Side-chain changes in a minibinder against a CopY family transcriptional regulator

The starting design was an 87-residue minibinder that laid its first two helices, and part of a third, against a helical surface of a CopY family transcriptional regulator. All structures and binding outcomes described here were predicted by computer, not measured.

Target sequence: MTTTDPTPLEDTTPTEASHEHHHGYISDKSRYLARLKRIEGQARGLHRMVDEEQYCIDILTQVSAMKSALDGVAMGLLEDHLQHCVVDAARAGGEEAEEKLKEASAAISRLVRS

Starting design: SARRERIARLLARLIEKMDPPDARFVLVEQLKEPPPHREILRALLRKIPAKEFPELVEIARKLSEEKGVDFSLFLEVAGEVYAEKQQ

Structure prediction before any mutation:
Amino acid sequence: MTTTDPTPLEDTTPTEASHEHHHGYISDKSRYLARLKRIEGQARGLHRMVDEEQYCIDILTQVSAMKSALDGVAMGLLEDHLQHCVVDAARAGGEEAEEKLKEASAAISRLVRS
Amino acid sequence: SARRERIARLLARLIEKMDPPDARFVLVEQLKEPPPHREILRALLRKIPAKEFPELVEIARKLSEEKGVDFSLFLEVAGEVYAEKQQ
């Protein structure tokens, strides 16, 4: 068991005293939830555009914006995972460190190919 | 692509925080899934002492023979980083 990290990564957070950080490889859950909440709004906007029969090119532009926003979330999650694996490997030794480093290598490959 | 290059630069910054033995382990894992990105190889090799490079070249050569992996990119980047470490 090598994954215990109370590291506060957001010194610029407006609610510095609120302790919004989470442990584990998702180091800032509230940031991801905020991004996803915005994407929910984009989906509702897209639904309204279709219901109102807006010009299809405008609808497709909104679809493209949503795909880009989702890609940002996916990249952030993979980056957090990689960083967490590196921290865990530094804390672990022997065979457990090797397992974490194999995970880090897989994350690197996935990010480069995605 | 521009996205792939941005990702590679991000990964290189994360790799800079690794201890040399960990970077060496990850480099060997990366060589098993060819070809790794040039900037990833460069970042990992920069963490590893130059005196270990001959052994790494031999490891890469054996993996290339076993898995049909393109060995030339690794040799090119290793040569660049080796020269950089001499100056």

Binder I7, L11 and I40 covered a hydrophobic patch formed by target M75, I108 and L111, while binder D22, F25 and V26 gathered around target L101. Among the polar contacts, binder R3 paired with target D71, binder E33 paired with target R113, and binder Q30 hydrogen-bonded to target S105 and S109. Below, residues numbered up to 40 are the binder's, and those from 67 upward are the target's. Each variant was built on the current lead, the best design up to that point, and compared with it.

1. F25L+I40R scored below the starting design and was set aside. F25 had rested against target E98, L101 and K102, and I40 against I108, but the variant could not be placed reliably. A charged arginine beside hydrophobic I108 may have been costly, although its effect cannot be separated from that of the leucine.

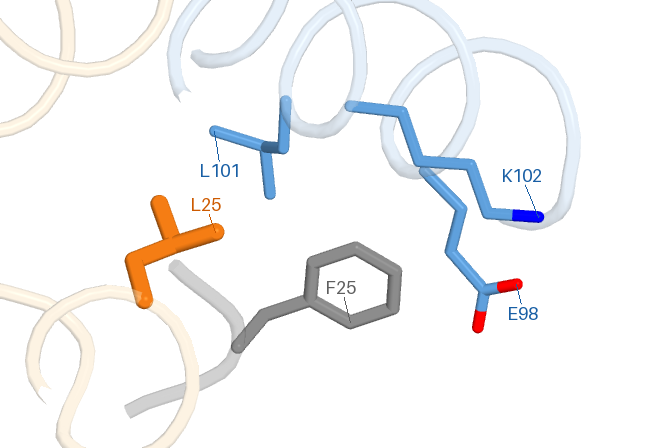
F25L overlaid on the earlier design's pose, with the old side chain gray, the new one orange and target E98, L101 and K102 blue. In every panel, a dashed line is a polar contact in that particular model; the discussion ignores those that don't recur across predictions.

2. Q30I underperformed the starting design in silico. The glutamine, on helix 2, had hydrogen-bonded to the backbone of target S105 and the side chains of S105 and S109. Isoleucine has no side-chain donor or acceptor, so the loss of these bonds probably explains why no dependable binding mode emerged.

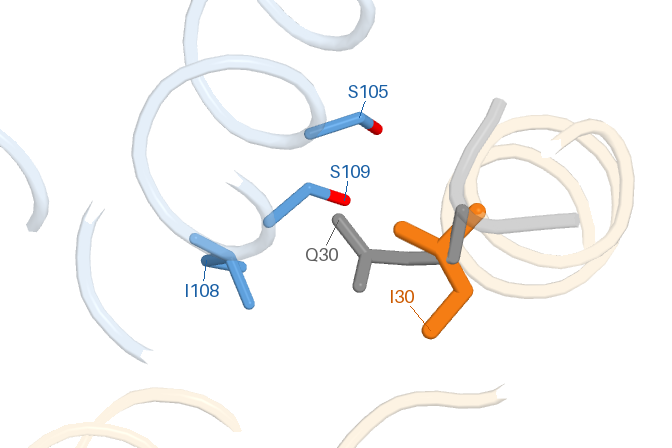
Q30I beside target S105, I108 and S109.

3. R4G+L14I outperformed the starting design in silico and became the current lead. Glycine gave up the packing and backbone hydrogen bond that R4 had made with target V112, and binder E33 lost its bond to S109. I14 touched target E79, L82 and Q83, just as leucine had. These contacts do not explain the gain, and neither helix 1 mutation can be credited alone.

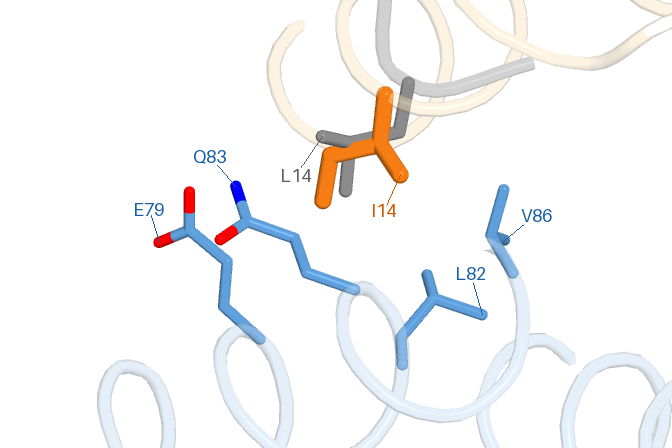
L14I with target E79, L82, Q83 and V86.

4. With F25H+E29Q, the modelled interface deteriorated sharply. These neighbours on helix 2 had together covered target E98, L101, K102 and S105, and the variant's placement was uncertain. Histidine is a more polar partner for L101, and glutamine removes a negative charge near K102. Either could have contributed.

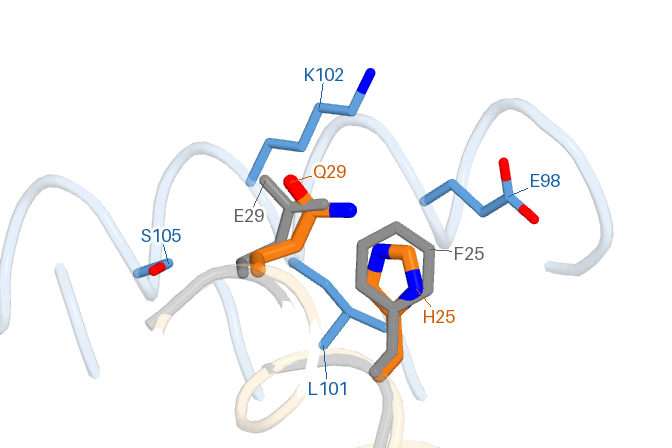
F25H+E29Q overlaid on the earlier design's pose, near target E98, L101, K102 and S105.

5. D22W scored below the current lead. Tryptophan kept the aspartate's contact with target L101 and also reached V86. Elsewhere, binder A8 met target V112 and binder K17 formed a salt bridge with E79, but I14 lost L82 and Q83. The bulky ring may have shifted how the binder sat, so that added contacts did not amount to a better fit.

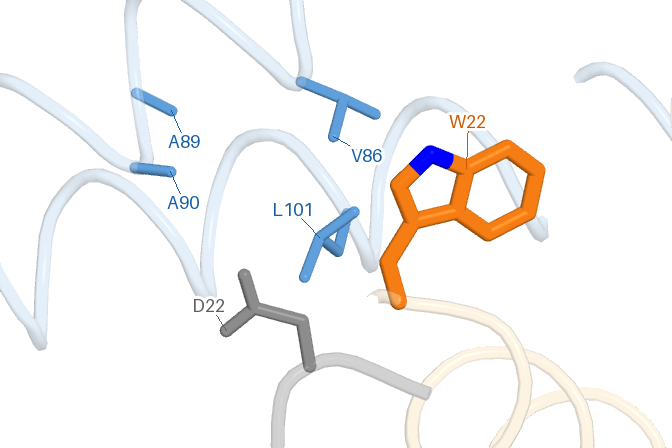
D22W among target V86, A89, A90 and L101.

6. L10G+F25S underperformed by a wide margin in silico, and no trustworthy complex was obtained. L10 had leaned on target E79, and F25 on the surface around L101. Both replacements remove hydrophobic bulk, and glycine also tends to loosen a helix, so lost packing and a less stable helix 1 are both plausible causes.

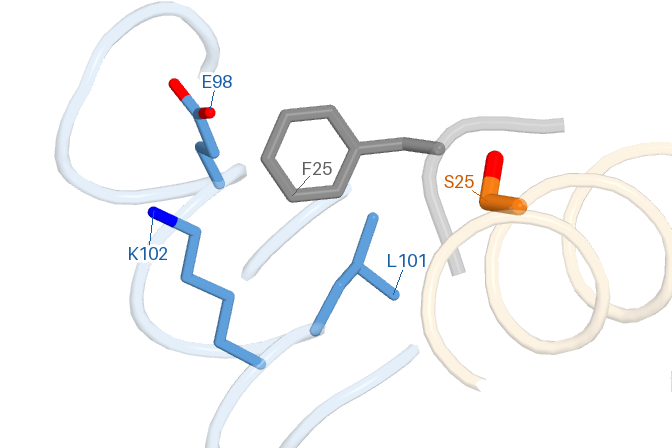
F25S facing target E98, L101 and K102.

7. R3T+M18F was predicted to bind far more weakly than the current lead. R3 had formed a salt bridge with target D71 and hydrogen bonds with S114, while the loop residue M18 lay against V86. Threonine is short and uncharged, and phenylalanine is less adaptable than methionine, but without a reliable model of the complex these remain possible explanations only.

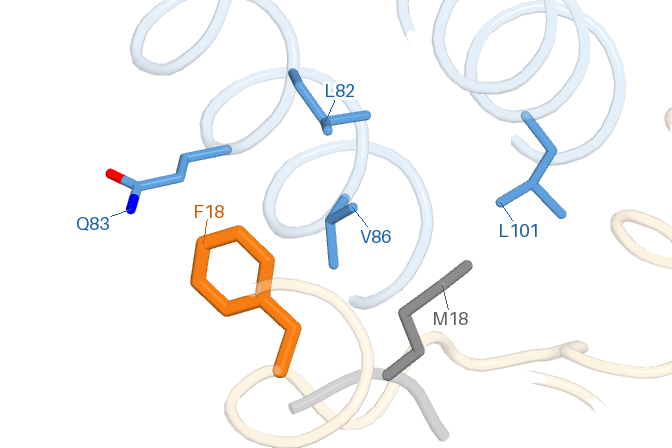
M18F overlaid on the earlier design's pose, with target L82, Q83, V86 and L101.

8. R3M+M18H scored far below the current lead, with no clear docking position. Methionine keeps much of arginine's length but cannot form a salt bridge with target D71, and histidine brings a polar ring toward hydrophobic V86. Because the same two positions changed together again, their separate importance remained unresolved.

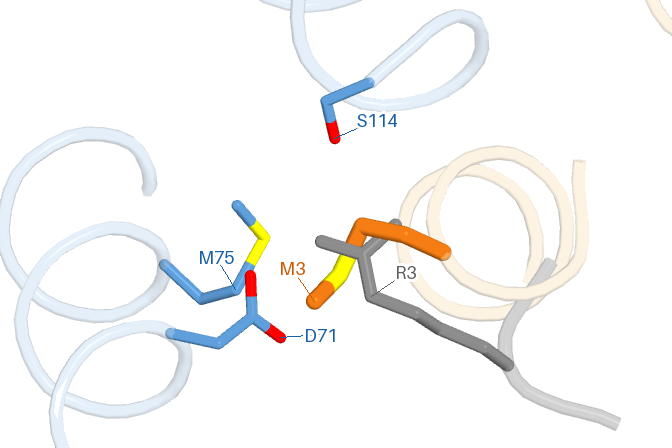
R3M overlaid on the earlier design's pose, with target D71, M75 and S114.

9. With I7K+F25V, the modelled interface improved, and both mutations were carried forward. I7 had touched target M75 and L111. Lysine kept M75, reached D71 and hydrogen-bonded to S114 and the backbone of L111, plausibly because it combines a hydrocarbon stem with a polar tip. V25 retained only L101 of the phenylalanine's partners, so a ring was not essential there. Along helix 1, L11 gained target M75 and R3 approached the like-charged K67, while L10 lost E79 and I14 lost L82 and Q83. The gain belongs to the pair.

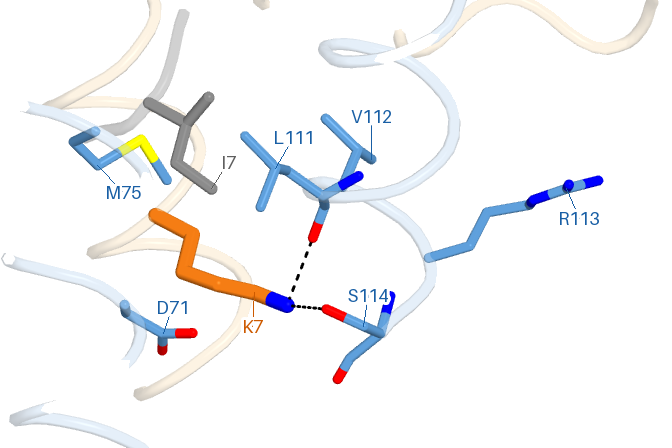
I7K with target D71, M75, L111, V112, R113 and S114.

10. L10I+Q30Y greatly underperformed the current lead in silico and could not be positioned with confidence. L10 had by now settled against target M75, and Q30 still bonded to S105 and S109. Tyrosine is probably too large to reproduce the glutamine's bonding geometry, though the β-branched isoleucine may also have suited helix 1 poorly.

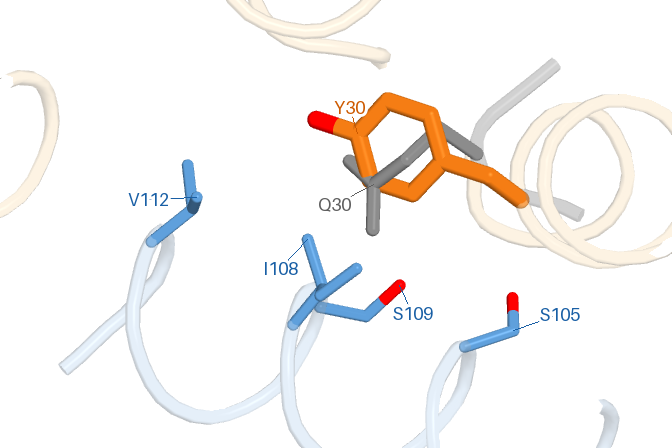
Q30Y beside target S105, I108, S109 and V112.

11. H37L was predicted to bind more weakly. Leucine in this loop touched target V112, as histidine had, but contacts fell away elsewhere: binder R3 with target K67, K7 with D71, and V26 with S105. This suggests that the mutation altered the seating of the binder, even though a hydrophobic side chain seems a natural partner for valine.

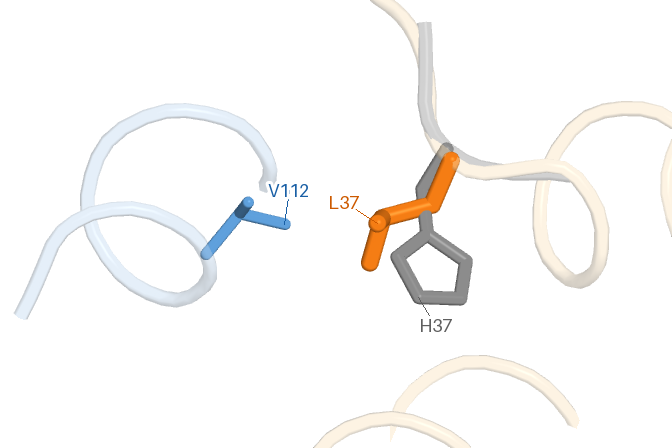
H37L near target V112, with the old binder overlaid on the new pose.

12. Q30Y+E33F scored far below the current lead and yielded no credible arrangement of the two proteins. Tyrosine again replaced the amide that bonded to target S105 and S109. The loop residue E33 had only grazed S109, but phenylalanine also removed a negative charge from the neighbourhood of target R113, so both mutations may have mattered.

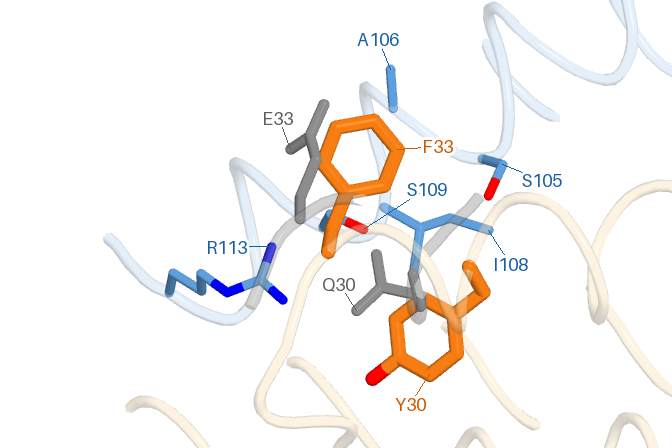
Q30Y+E33F with target S105, A106, I108, S109 and R113.

13. E29K made the modelled interface deteriorate severely. The glutamate had lain against target K102 and S105, and this mutation alone left the binding mode undefined. Repulsion between the new lysine and K102 is a likely cause, even though E29 had formed no salt bridge with it.

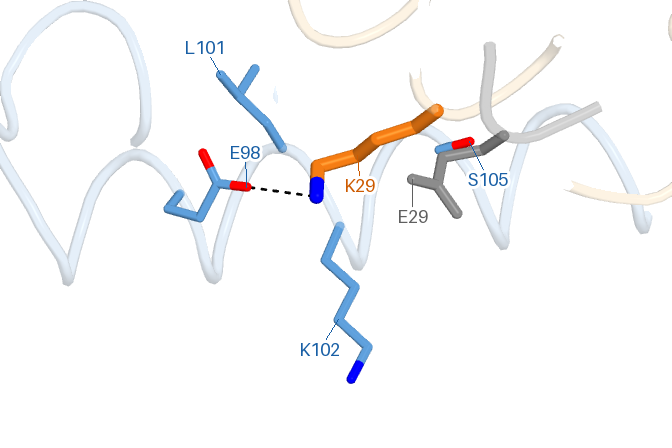
E29K facing target E98, L101, K102 and S105.

14. R3Q+I14L underperformed in silico. Glutamine held target D71 by a hydrogen bond in place of the salt bridge, and lost the arginine's contacts with K67 and the S114 backbone. At position 14, leucine kept target E79 but exchanged M75 for L82. The missing charge pair, the altered packing or both could account for the decline.

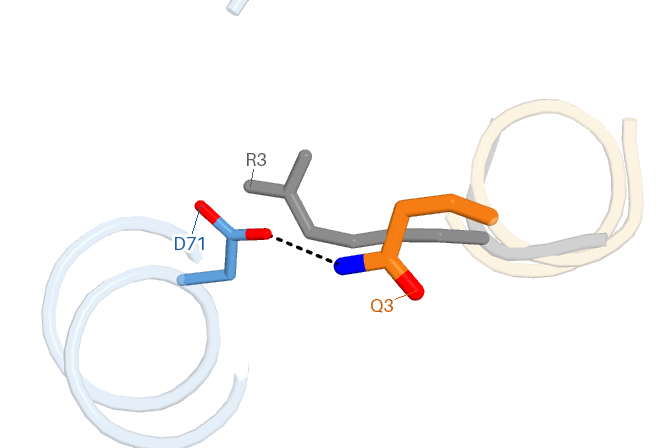
R3Q near target D71, with the old binder overlaid on the new pose.

15. K7L+Q30Y was predicted to bind much more weakly, and its position on the target was unresolved. Leucine cannot make the lysine's hydrogen bonds to target L111 and S114, and tyrosine presumably disturbed those to S105 and S109. The pair may thus have loosened the polar attachments of helices 1 and 2 at once.

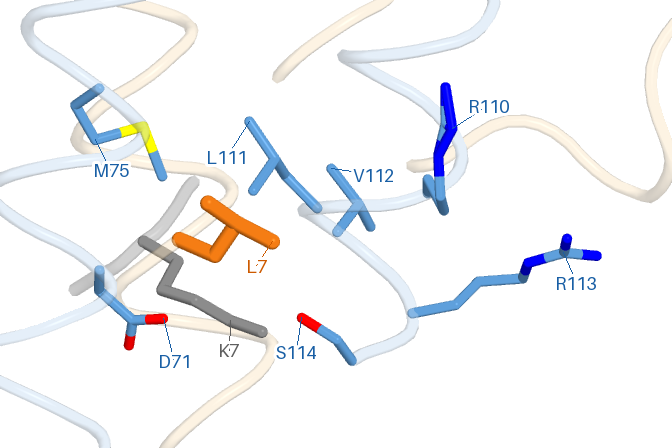
K7L overlaid on the earlier design's pose, with target D71, M75 and R110 through S114.

16. L10Q scored above the current lead and replaced it. Glutamine rested on target M75 just as leucine had, so the contacts offer no explanation. One possibility is that this position is partly exposed, allowing the glutamine's methylene groups to meet M75 while its amide stays in water.

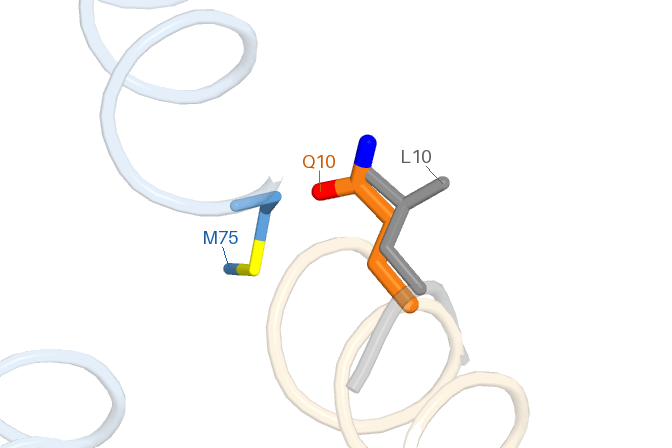
L10Q beside target M75.

17. G4R+D19P was predicted to bind more tightly and became the current lead. Neither G4 nor D19 had made a lasting contact with the target. The restored arginine lay against target V112, and proline against V86. Binder E33 also gained a salt bridge with R113, while L11 lost a contact with V112. Arginine favors a helix more than glycine does, and proline may have stiffened the loop while suiting nonpolar V86, but their contributions were not separated.

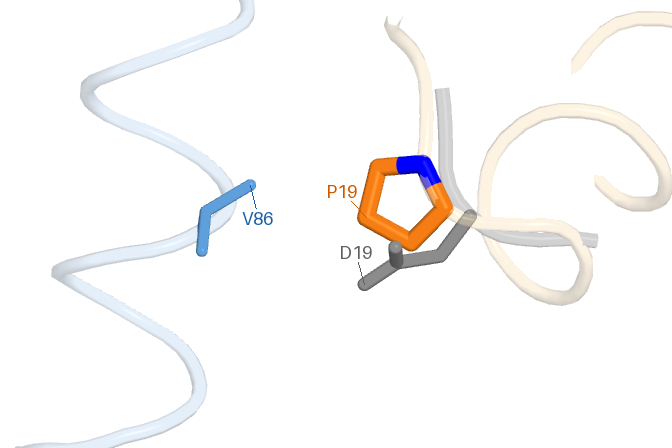
D19P beside target V86.

18. With M18A+E33I, the modelled interface deteriorated greatly, leaving no reliable bound structure. M18 had been in contact with target L82, which alanine is probably too short to reach. E33 had formed a salt bridge with R113, which isoleucine cannot do. Either loop mutation might have been responsible.

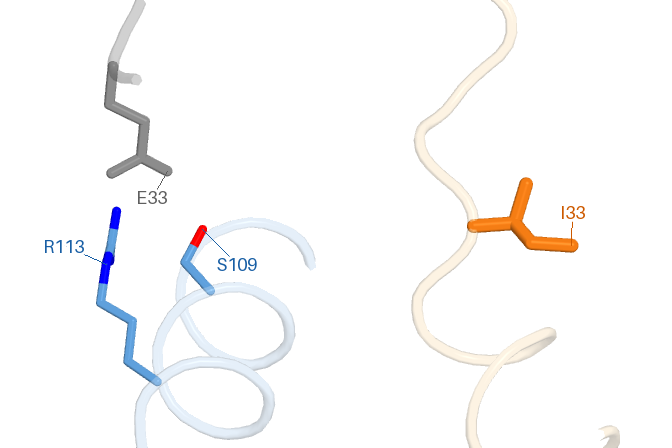
E33I overlaid on the earlier design's pose, near target S109 and R113.

19. Q10I+I14Y scored far below the current lead. Both positions kept their partners, target M75 for position 10 and M75 and E79 for position 14, but binder M18 lost L82. Tyrosine may have crowded the nearby methionine, and isoleucine displaced a glutamine that had helped on its own. The small change in contacts does not fully explain so large a drop.

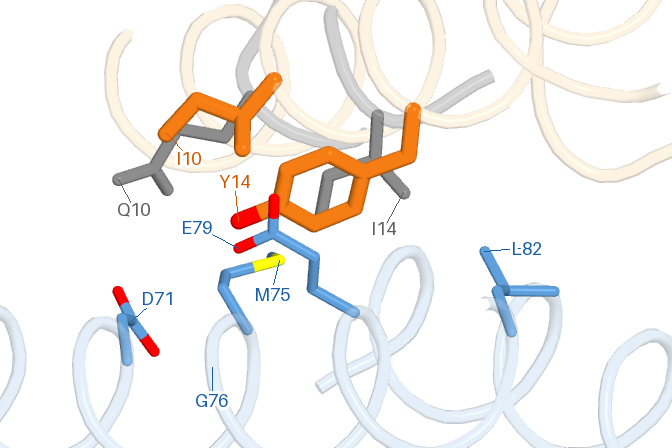
Q10I+I14Y with target D71, M75, G76, E79 and L82.

The best design overall was variant 17, which scored far above the start and had a confidently predicted interface. It carried I7K+L10Q+L14I+D19P+F25V, with position 4 returned to arginine.

Final design: SARRERKARQLARIIEKMPPPDARVVLVEQLKEPPPHREILRALLRKIPAKEFPELVEIARKLSEEKGVDFSLFLEVAGEVYAEKQQ

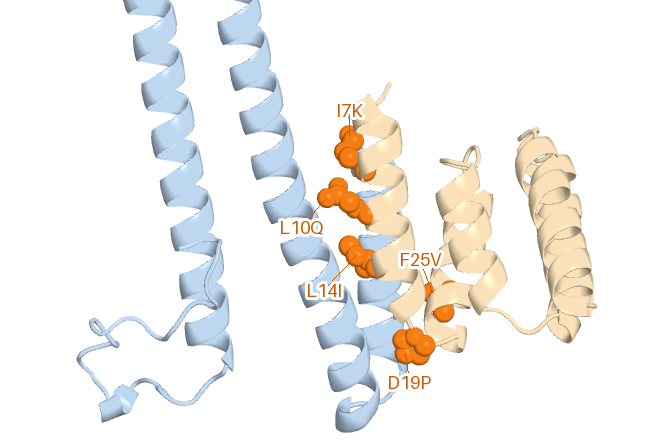
The whole final complex, with the target pale blue, the binder pale orange and the side chains that differ from the start as orange spheres.

Against this target, the predictions favor a binder that covers the hydrophobic surface with moderately sized side chains: L11, I14 and I40 over target M75, I108, L111 and V112, M18 and P19 against L82 and V86, and V25 and V26 against L101. Around these they favor matched polar groups: arginine at 3 for target D71, lysine at 7 for S114 and the L111 backbone, glutamine at 10 beside M75, glutamate at 29 near K102, glutamine at 30 for S105 and S109, and glutamate at 33 for R113. Single mutations support the choices at 10, 29 and 30, while the rest depend on paired mutations or modelled contacts.

The predictions disfavor a positive charge at 29, isoleucine at 30, tryptophan at 22 and leucine at 37. Every pair that placed tyrosine at 30 or replaced R3, M18 or E33 also lost ground. In general, they favor keeping the hydrogen bonds and charge pairs around the hydrophobic surface over trading them for more nonpolar bulk.